# Interface edits in a minibinder against a DUF5872 domain-containing protein

Target, a DUF5872 domain-containing protein from a viral metagenome: MATRKQILRTYKSWRRNNPTTHQRTLQLKRCGKKCFLGSKKSFPICNAGSCKRSKGGIMSAYIRAREMTRRARDRTIEKHRAPYYYVIAKKAKTLLKRLFSSSRKTRKSRT

Starting binder: SRLRRRERRDLRFIAELGARQARRSSDPEFRRRMRRVYRALRRGDFSDRTVRELFALMRRAMPGPQ

Co-folded model of the target and the binder:
């Protein structure tokens, strides 16, 4: 419940701060591949004008990669692309689990 | 169902995000369709049609490639 409210707030921030195509080009040159989960400048996860990864960006990448995996599997796009998008979704999910697990775990264990 | 339990949980999570975004939308068709898909997923309807509808609605609600 608290996790869902936190996620919604994070997504609202991403709507304001996701990079345009030109900003992605600058990010790739300045920040490198750490700001992208896909090839080239696809699946951005850093806030525009920043090399800092964003929870909202990672969440957006996860949802988009899951969609593209489904579209490949149901042949709306080339089926052979499914593994590529599945790997991106998996990377994004791993990052999300680490971020949200850390936030949740600190507080019931009294340490 | 053919989907693993955690895949179903992930789809319901995406639908909850979409339902929250829909409550902020002034588009009554978008709100109605998102609510219907969310209810279907909660009832255990993970058919390809329902999942495709979920992602079609999320594509409209999300900033993404043009």
């Amino acid at each position: 419940m608290a996790t869902r409210k936190q996620i919604l707030r994070t997504y609202k921030s991403w709507r304001r701060n996701n990079p345009t195509t030109h900003q992605r080009t600058l990010q790739l040159k300045r920040c490198g591949k750490k700001c992208f989960l896909g090839s080239k400048k696809s699946f951005p996860i850093c806030n525009a004008g920043s090399c800092k990864r964003s929870k909202g960006g990672i969440m957006s990448a996860y949802i988009r990669a899951r969609e593209m995996t489904r579209r490949a599997r149901d042949r709306t796009i080339e089926k052979h692309r499914a593994p590529y998008y599945y790997v991106i979704a998996k990377k994004a999910k791993t990052l999300l689990k680490r971020l949200f697990s850390s936030s949740r775990k600190t507080r019931k264990s009294r340490t | 169902s053919r989907l693993r339990r955690r895949e179903r949980r992930d789809l319901r999570f995406i639908a909850e995000l979409g339902a929250r975004q829909a409550r902020r939308s002034s588009d009554p068709e978008f709100r109605r369709r998102m609510r219907r898909v969310y209810r279907a997923l909660r009832r255990g309807d993970f058919s390809d049609r329902t999942v495709r509808e979920l992602f079609a609605l999320m594509r409209r609600a999300m900033p993404g490639p043009q």

All structures and binding outcomes here were computed, not measured.

## The binder's tail and third helix

The binder was first modified through Arg2Glu+Gln66Met, and its predicted affinity rose. Position 2 made no steady contact before or after. Gln66 had also been unengaged, but Met66 lay against target Phe43, Arg64 and Met68, suggesting that the tail had found a hydrophobic anchor. This mutant became the parent.

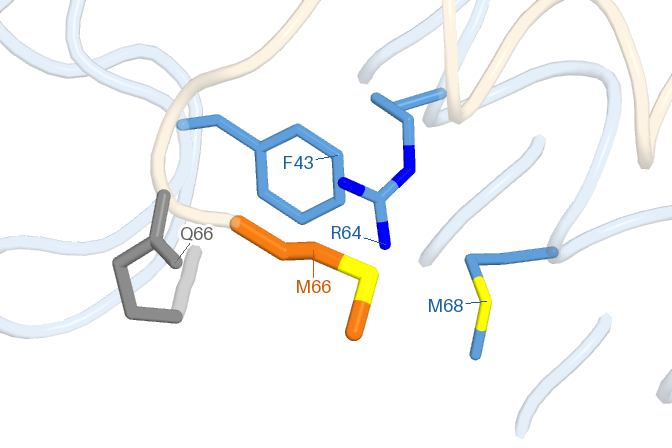
Gln66Met beside target Phe43, Arg64 and Met68, with the old side chain gray, the new one orange and target residues blue. Throughout, dashed lines are the polar contacts of just the one model drawn; the text follows the consensus of the predictions, so the two can differ.

Once Met58Phe was made, the modelled interaction stayed about as strong as in the parent, which was retained. Both side chains reached target Ile63 from helix 3, so the ring apparently added little to an existing nonpolar contact.

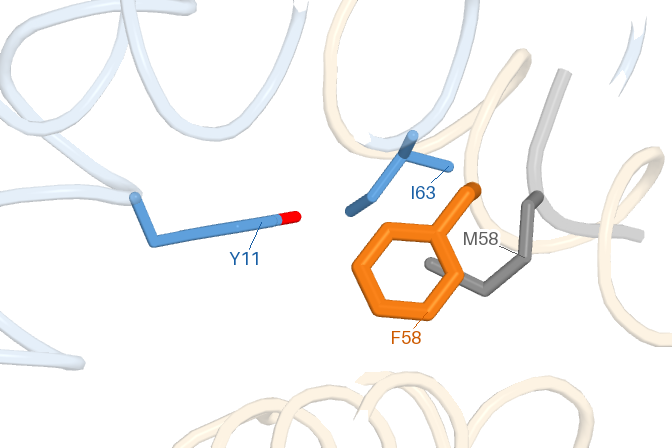
Met58Phe near target Tyr11 and Ile63.

## The binder's first helix

The Phe13Val+Ile14Val mutant was predicted to be far less able to bind and was discarded. It could not be placed reliably on the target. Ile14 had touched target Ile63, whereas Phe13 lacked a steady partner; the smaller valines may have left a gap or weakened the helix.

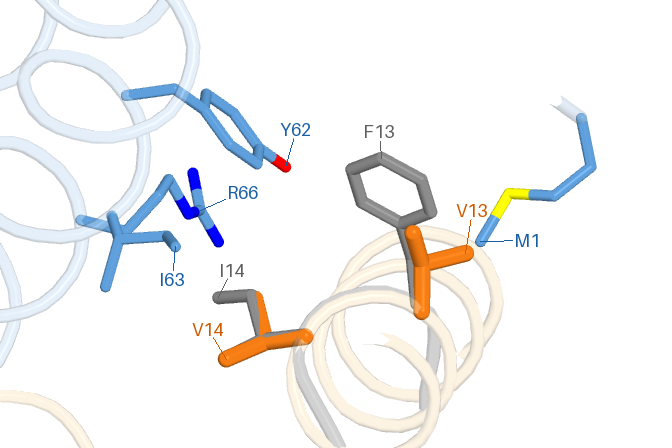
Phe13Val+Ile14Val overlaid on the parent's pose near target Tyr62, Ile63 and Arg66.

Taken as a pair, Arg20Glu+Gln21Met strongly favored predicted binding and gave the next parent. Arg20 had sat against the similarly charged target Arg4, and Gln21 against target Tyr11. Both replacements met target Leu8, while binder Phe13 gained target Arg4 and Phe100. Reduced repulsion and better nonpolar packing could each have contributed.

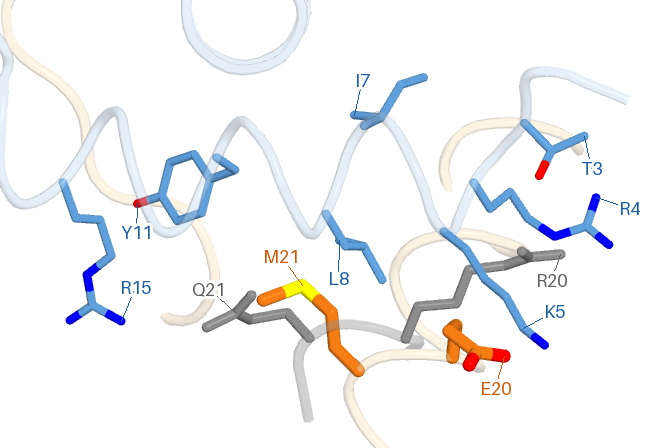
Arg20Glu+Gln21Met near target Arg4, Leu8 and Tyr11.

## Both contact helices and the tail

With Phe55Tyr+Pro63Val, computed affinity fell, and the parent was kept. Tyr55 retained the helix 3 contacts with target Ile63, Arg66 and Glu67. In the tail, Val63 lost proline's backbone hydrogen bond to target Tyr11 and only grazed target Arg15 and Asn18, a possible source of the decline.

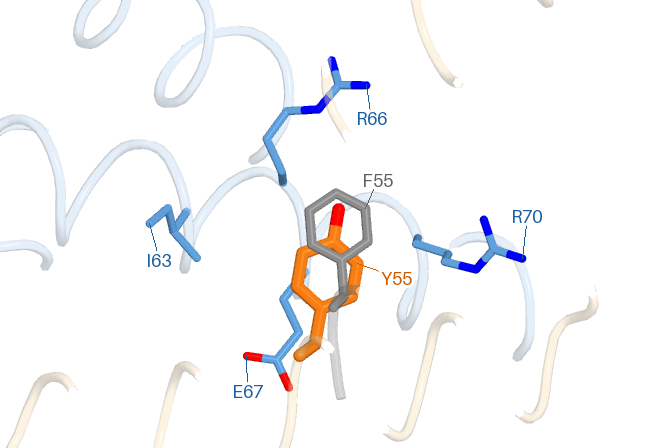
Phe55Tyr among target Ile63, Arg66, Glu67 and Arg70.

Once Leu17Val+Phe55Pro was introduced, the predicted interaction was severely undermined, and no dependable complex emerged. Leu17 had contacted target Arg4, Ile7, Leu8 and Met59. Valine probably reached this patch less well, while proline removed an aromatic contact and may have distorted helix 3.

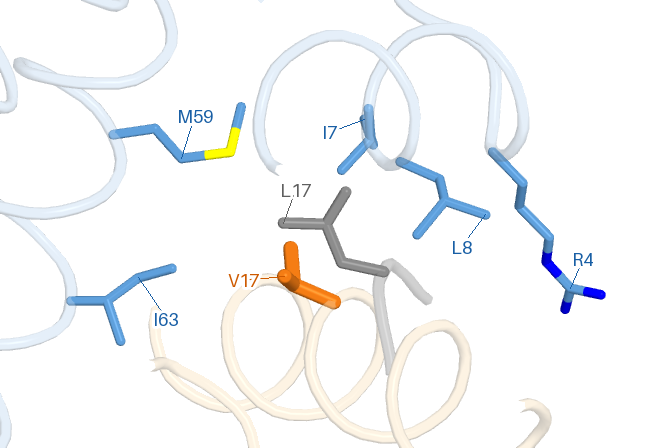
Leu17Val near target Arg4, Ile7, Leu8 and Met59.

The Glu16Pro+Met21Arg+Phe55Met+Arg59Glu mutant was expected to bind far less well, and its placement was uncertain. In the parent, Glu16 had formed a salt bridge with target Arg4, and Arg59 with target Glu67. Losing these pairings or putting proline in helix 1 could have been costly, but the edits could not be separated.

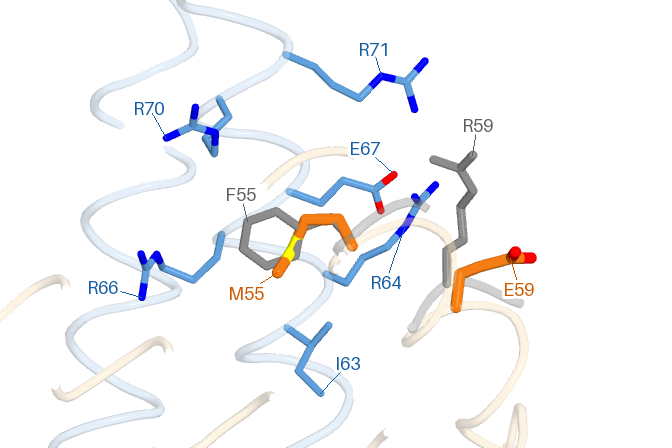
Phe55Met+Arg59Glu overlaid on the parent's pose near target Ile63, Arg64, Glu67 and Arg71.

Taken together, Asp10Arg+Phe55Trp strongly disfavored modelled binding and left no trustworthy pose. Asp10 had hydrogen-bonded to target Tyr62 and formed salt bridges with target Arg66 and Lys93. Arginine would probably be repelled there, and tryptophan may have crowded the site of binder Phe55.

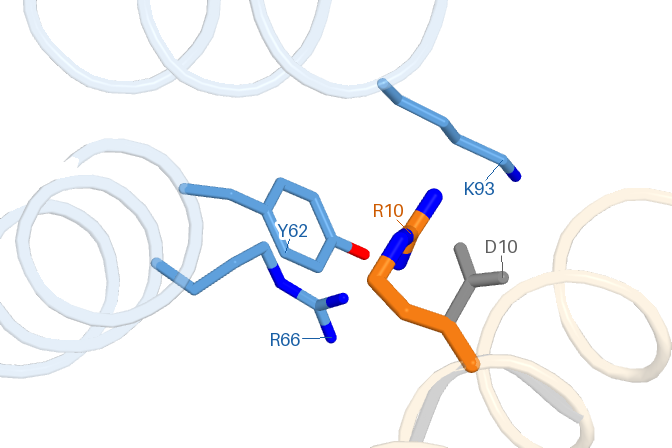
Asp10Arg overlaid on the parent's pose beside target Tyr62, Arg66 and Lys93.

The binder was next modified through Met66Ala, and its predicted affinity fell sharply. The backbone hydrogen bond to target Arg24 survived, but packing against target Phe43, Arg64 and Met68 disappeared. This single edit supported the idea that methionine's long side chain anchored the tail. The parent remained unchanged.

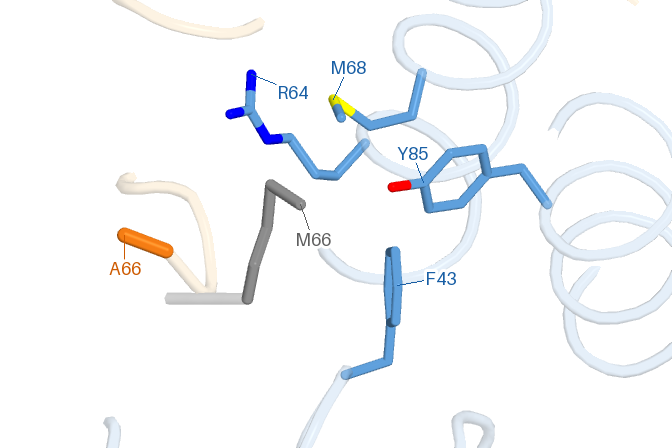
Met66Ala near target Phe43, Arg64 and Met68.

## The contact face of the first helix

Once Asp10Tyr+Leu11Tyr+Phe13Leu+Met21Asp was made, the computed interaction was greatly weakened, with no reliable pose. Leu11 had only brushed target Arg66, but Phe13 had rested against target Arg4, Ile7, Met59 and Phe100. Losing that ring, removing the acid at position 10 and placing a charge beside target Leu8 were all plausible costs.

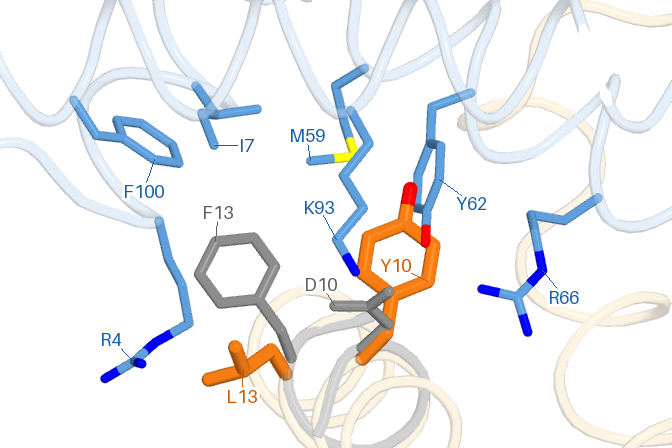
Asp10Tyr+Phe13Leu overlaid on the parent's pose near target Met59, Tyr62, Arg66, Lys93 and Phe100.

The Asp10Thr+Leu11Glu+Leu17Trp+Met21Trp mutant was predicted to be a far poorer binder and was not kept. Its position on the target was unresolved. Threonine could not reproduce the salt bridges of Asp10, and the tryptophans may have been too bulky for the surface around target Leu8.

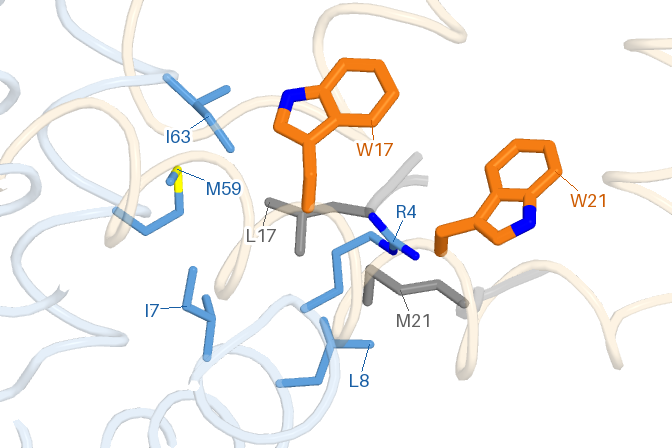
Leu17Trp+Met21Trp overlaid on the parent's pose near target Ile7, Leu8 and Met59.

Taken on its own, Leu17Phe appeared to favor binding in the model and was carried forward. Phe17 kept target Ile7, Leu8 and Met59 as partners and exchanged target Arg4 for Ile63. The larger, flat side chain probably filled this hydrophobic patch more completely.

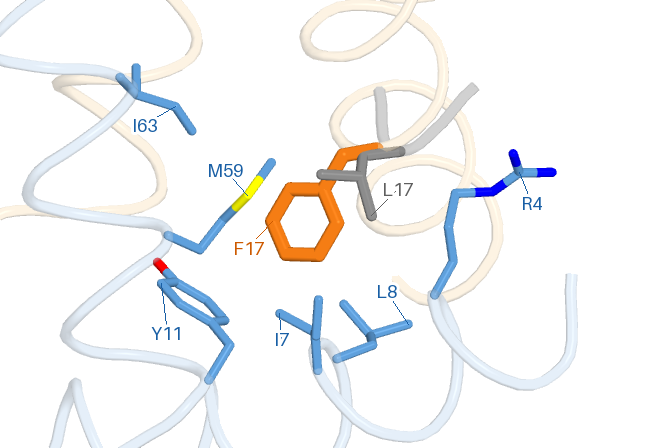
Leu17Phe among target Ile7, Leu8, Met59 and Ile63.

With Ile14Phe+Arg24Tyr, predicted affinity dropped steeply. Phe14 retained target Tyr62, Ile63 and Arg66, while Tyr24 removed a positive charge near target Lys5 and touched target Lys5, Leu8 and Lys12. However, binder Asp10 lost its hydrogen bond to target Tyr62 and salt bridge to target Arg66, perhaps disturbed by the neighboring ring.

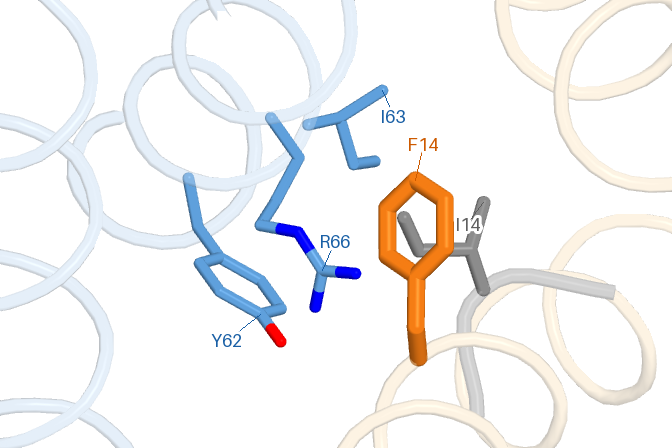
Ile14Phe beside target Tyr62, Ile63 and Arg66.

## The rim and core of the interface

Once Val51Tyr+Met66Glu was made, the modelled interaction was weakened, and the parent was retained. Position 51 still met target Arg70. Glu66 touched target Ser42 instead of Phe43, Arg64 and Met68, consistent with a charged side chain being ill suited to methionine's largely nonpolar site.

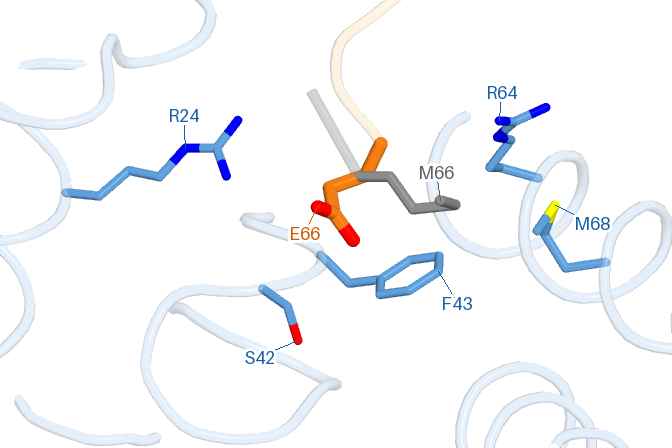
Met66Glu near target Ser42, Phe43, Arg64 and Met68.

The Asp10Glu+Phe17Leu+Glu20Arg+Ala61Leu mutant was expected to be much less able to bind and was set aside. Leu17 lost target Leu8 and Ile63, and Arg20 returned a positive charge to target Arg4. Glu10 kept the salt bridge to target Lys93 but not Arg66, while Leu61 lay against target Tyr11. Earlier results made the reversions at 17 and 20 the likelier causes.

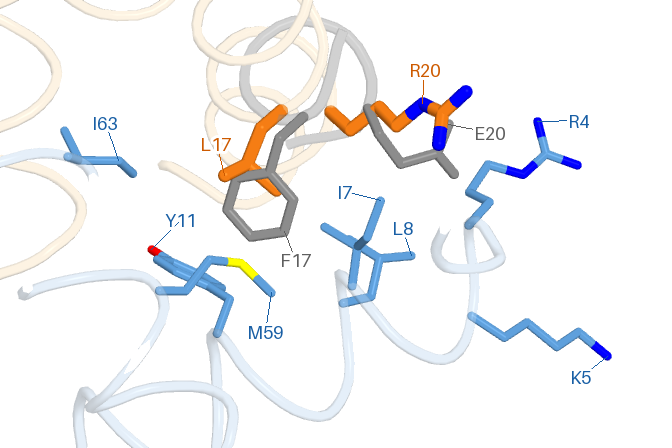
Phe17Leu+Glu20Arg near target Arg4, Ile7, Leu8, Met59 and Ile63.

Taken as a set, Leu3Arg+Asp10Glu+Ala61Leu+Pro65Leu favored predicted binding and became the parent. Leu61 packed against target Tyr11, and its backbone hydrogen bond moved from that residue to target Arg15. Position 65 shifted from target Pro44 to Asn18, and binder Met62 from target Ser60 and Ile63 to Trp14 and Arg15. This repacking may have outweighed Glu10 losing the salt bridge to target Arg66 and Arg3 approaching the positive target Arg73.

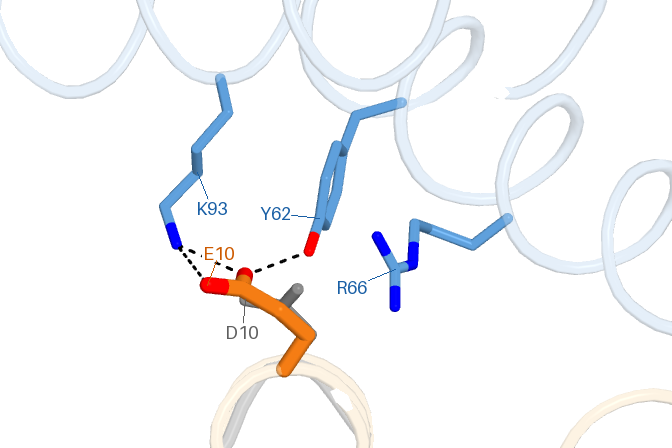
Asp10Glu beside target Tyr62, Arg66 and Lys93.

The binder was then modified through Val51Arg+Leu65Met, and its computed affinity fell sharply. Met65 stayed on target Asn18 and took over the backbone hydrogen bond to target Arg24 from binder Met66. Arg51, like valine, touched target Arg70. Repulsion there was possible, but the contacts did not clearly explain so large a loss.

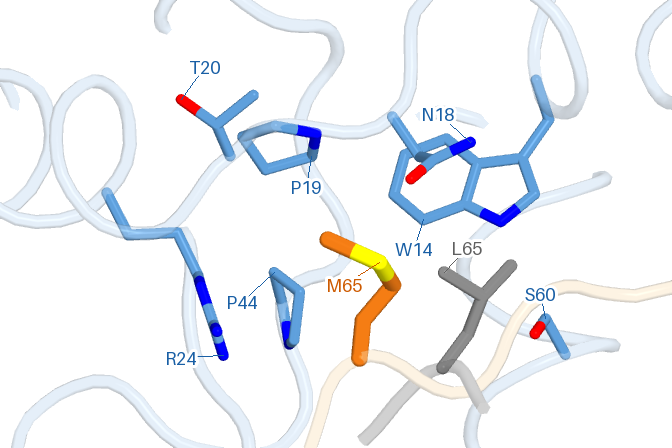
Leu65Met near target Trp14, Asn18, Arg24 and Pro44.

Once Phe17Val+Pro63Phe was introduced, the predicted interaction was badly undermined. Val17 kept target Leu8 and Met59 but lost Ile7, Tyr11 and Ile63. Where Pro63 had only skimmed target Arg15, Phe63 reached target Trp14, Ser60 and Arg64, although binder Met62 left target Trp14 and Arg15. The new tail contacts apparently did not offset these losses.

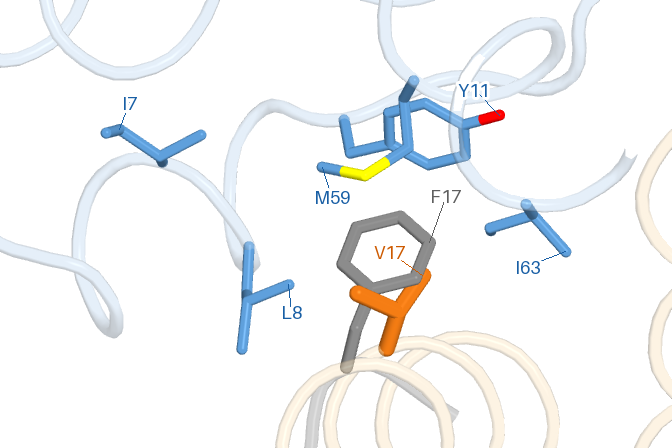
Phe17Val among target Ile7, Leu8, Tyr11, Met59 and Ile63.

The Ile14Leu+Phe55Leu mutant was predicted to bind far more weakly and was discarded. No credible complex was obtained. Both original residues had contacted target Ile63 and Arg66, and both replacements were nonpolar, suggesting that shape mattered as well as hydrophobicity.

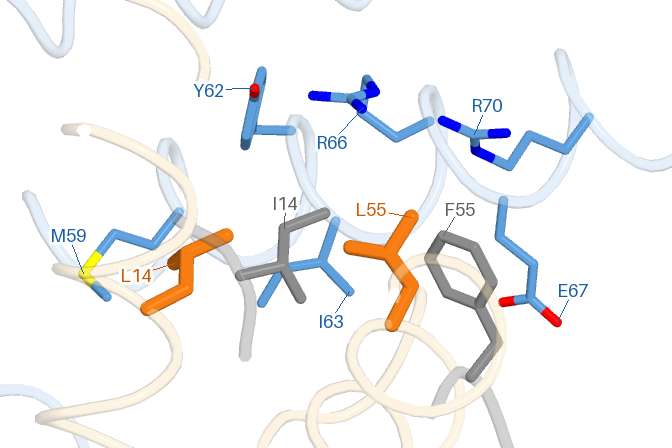
Ile14Leu+Phe55Leu near target Tyr62, Ile63, Arg66 and Glu67.

## The whole interface

The best design carried Arg2Glu+Leu3Arg+Asp10Glu+Leu17Phe+Arg20Glu+Gln21Met+Ala61Leu+Pro65Leu+Gln66Met and was predicted to bind far better than the starting binder.

Final binder: SERRRRERRELRFIAEFGAEMARRSSDPEFRRRMRRVYRALRRGDFSDRTVRELFALMRRLMPGLM

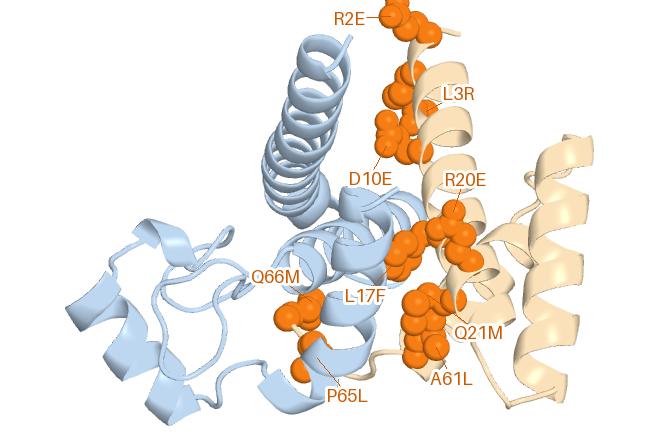
The final complex, with the target pale blue, the binder pale orange and side chains that differ from the start as orange spheres.

The predictions favored a closely fitted hydrophobic face of binder Phe13, Ile14, Phe17 and Phe55 over target Ile7, Leu8, Met59, Tyr62 and Ile63, with binder Met66 anchoring the tail at target Phe43, Arg64 and Met68. Single edits supported Phe17 and Met66 directly. Combined edits pointed to an acid at position 10 facing target Tyr62 and Lys93, glutamate at 20 near target Arg4, and nonpolar side chains at 21 and 61 around target Leu8 and Tyr11.

The predictions disfavored smaller side chains at binder positions 17 and 66. With less certainty about individual causes, they also argued against replacing Phe13, Ile14 or Phe55, removing the acid at 10, putting proline within the contact helices, and placing arginine at 10, 20 or 51, opposite the target's basic residues.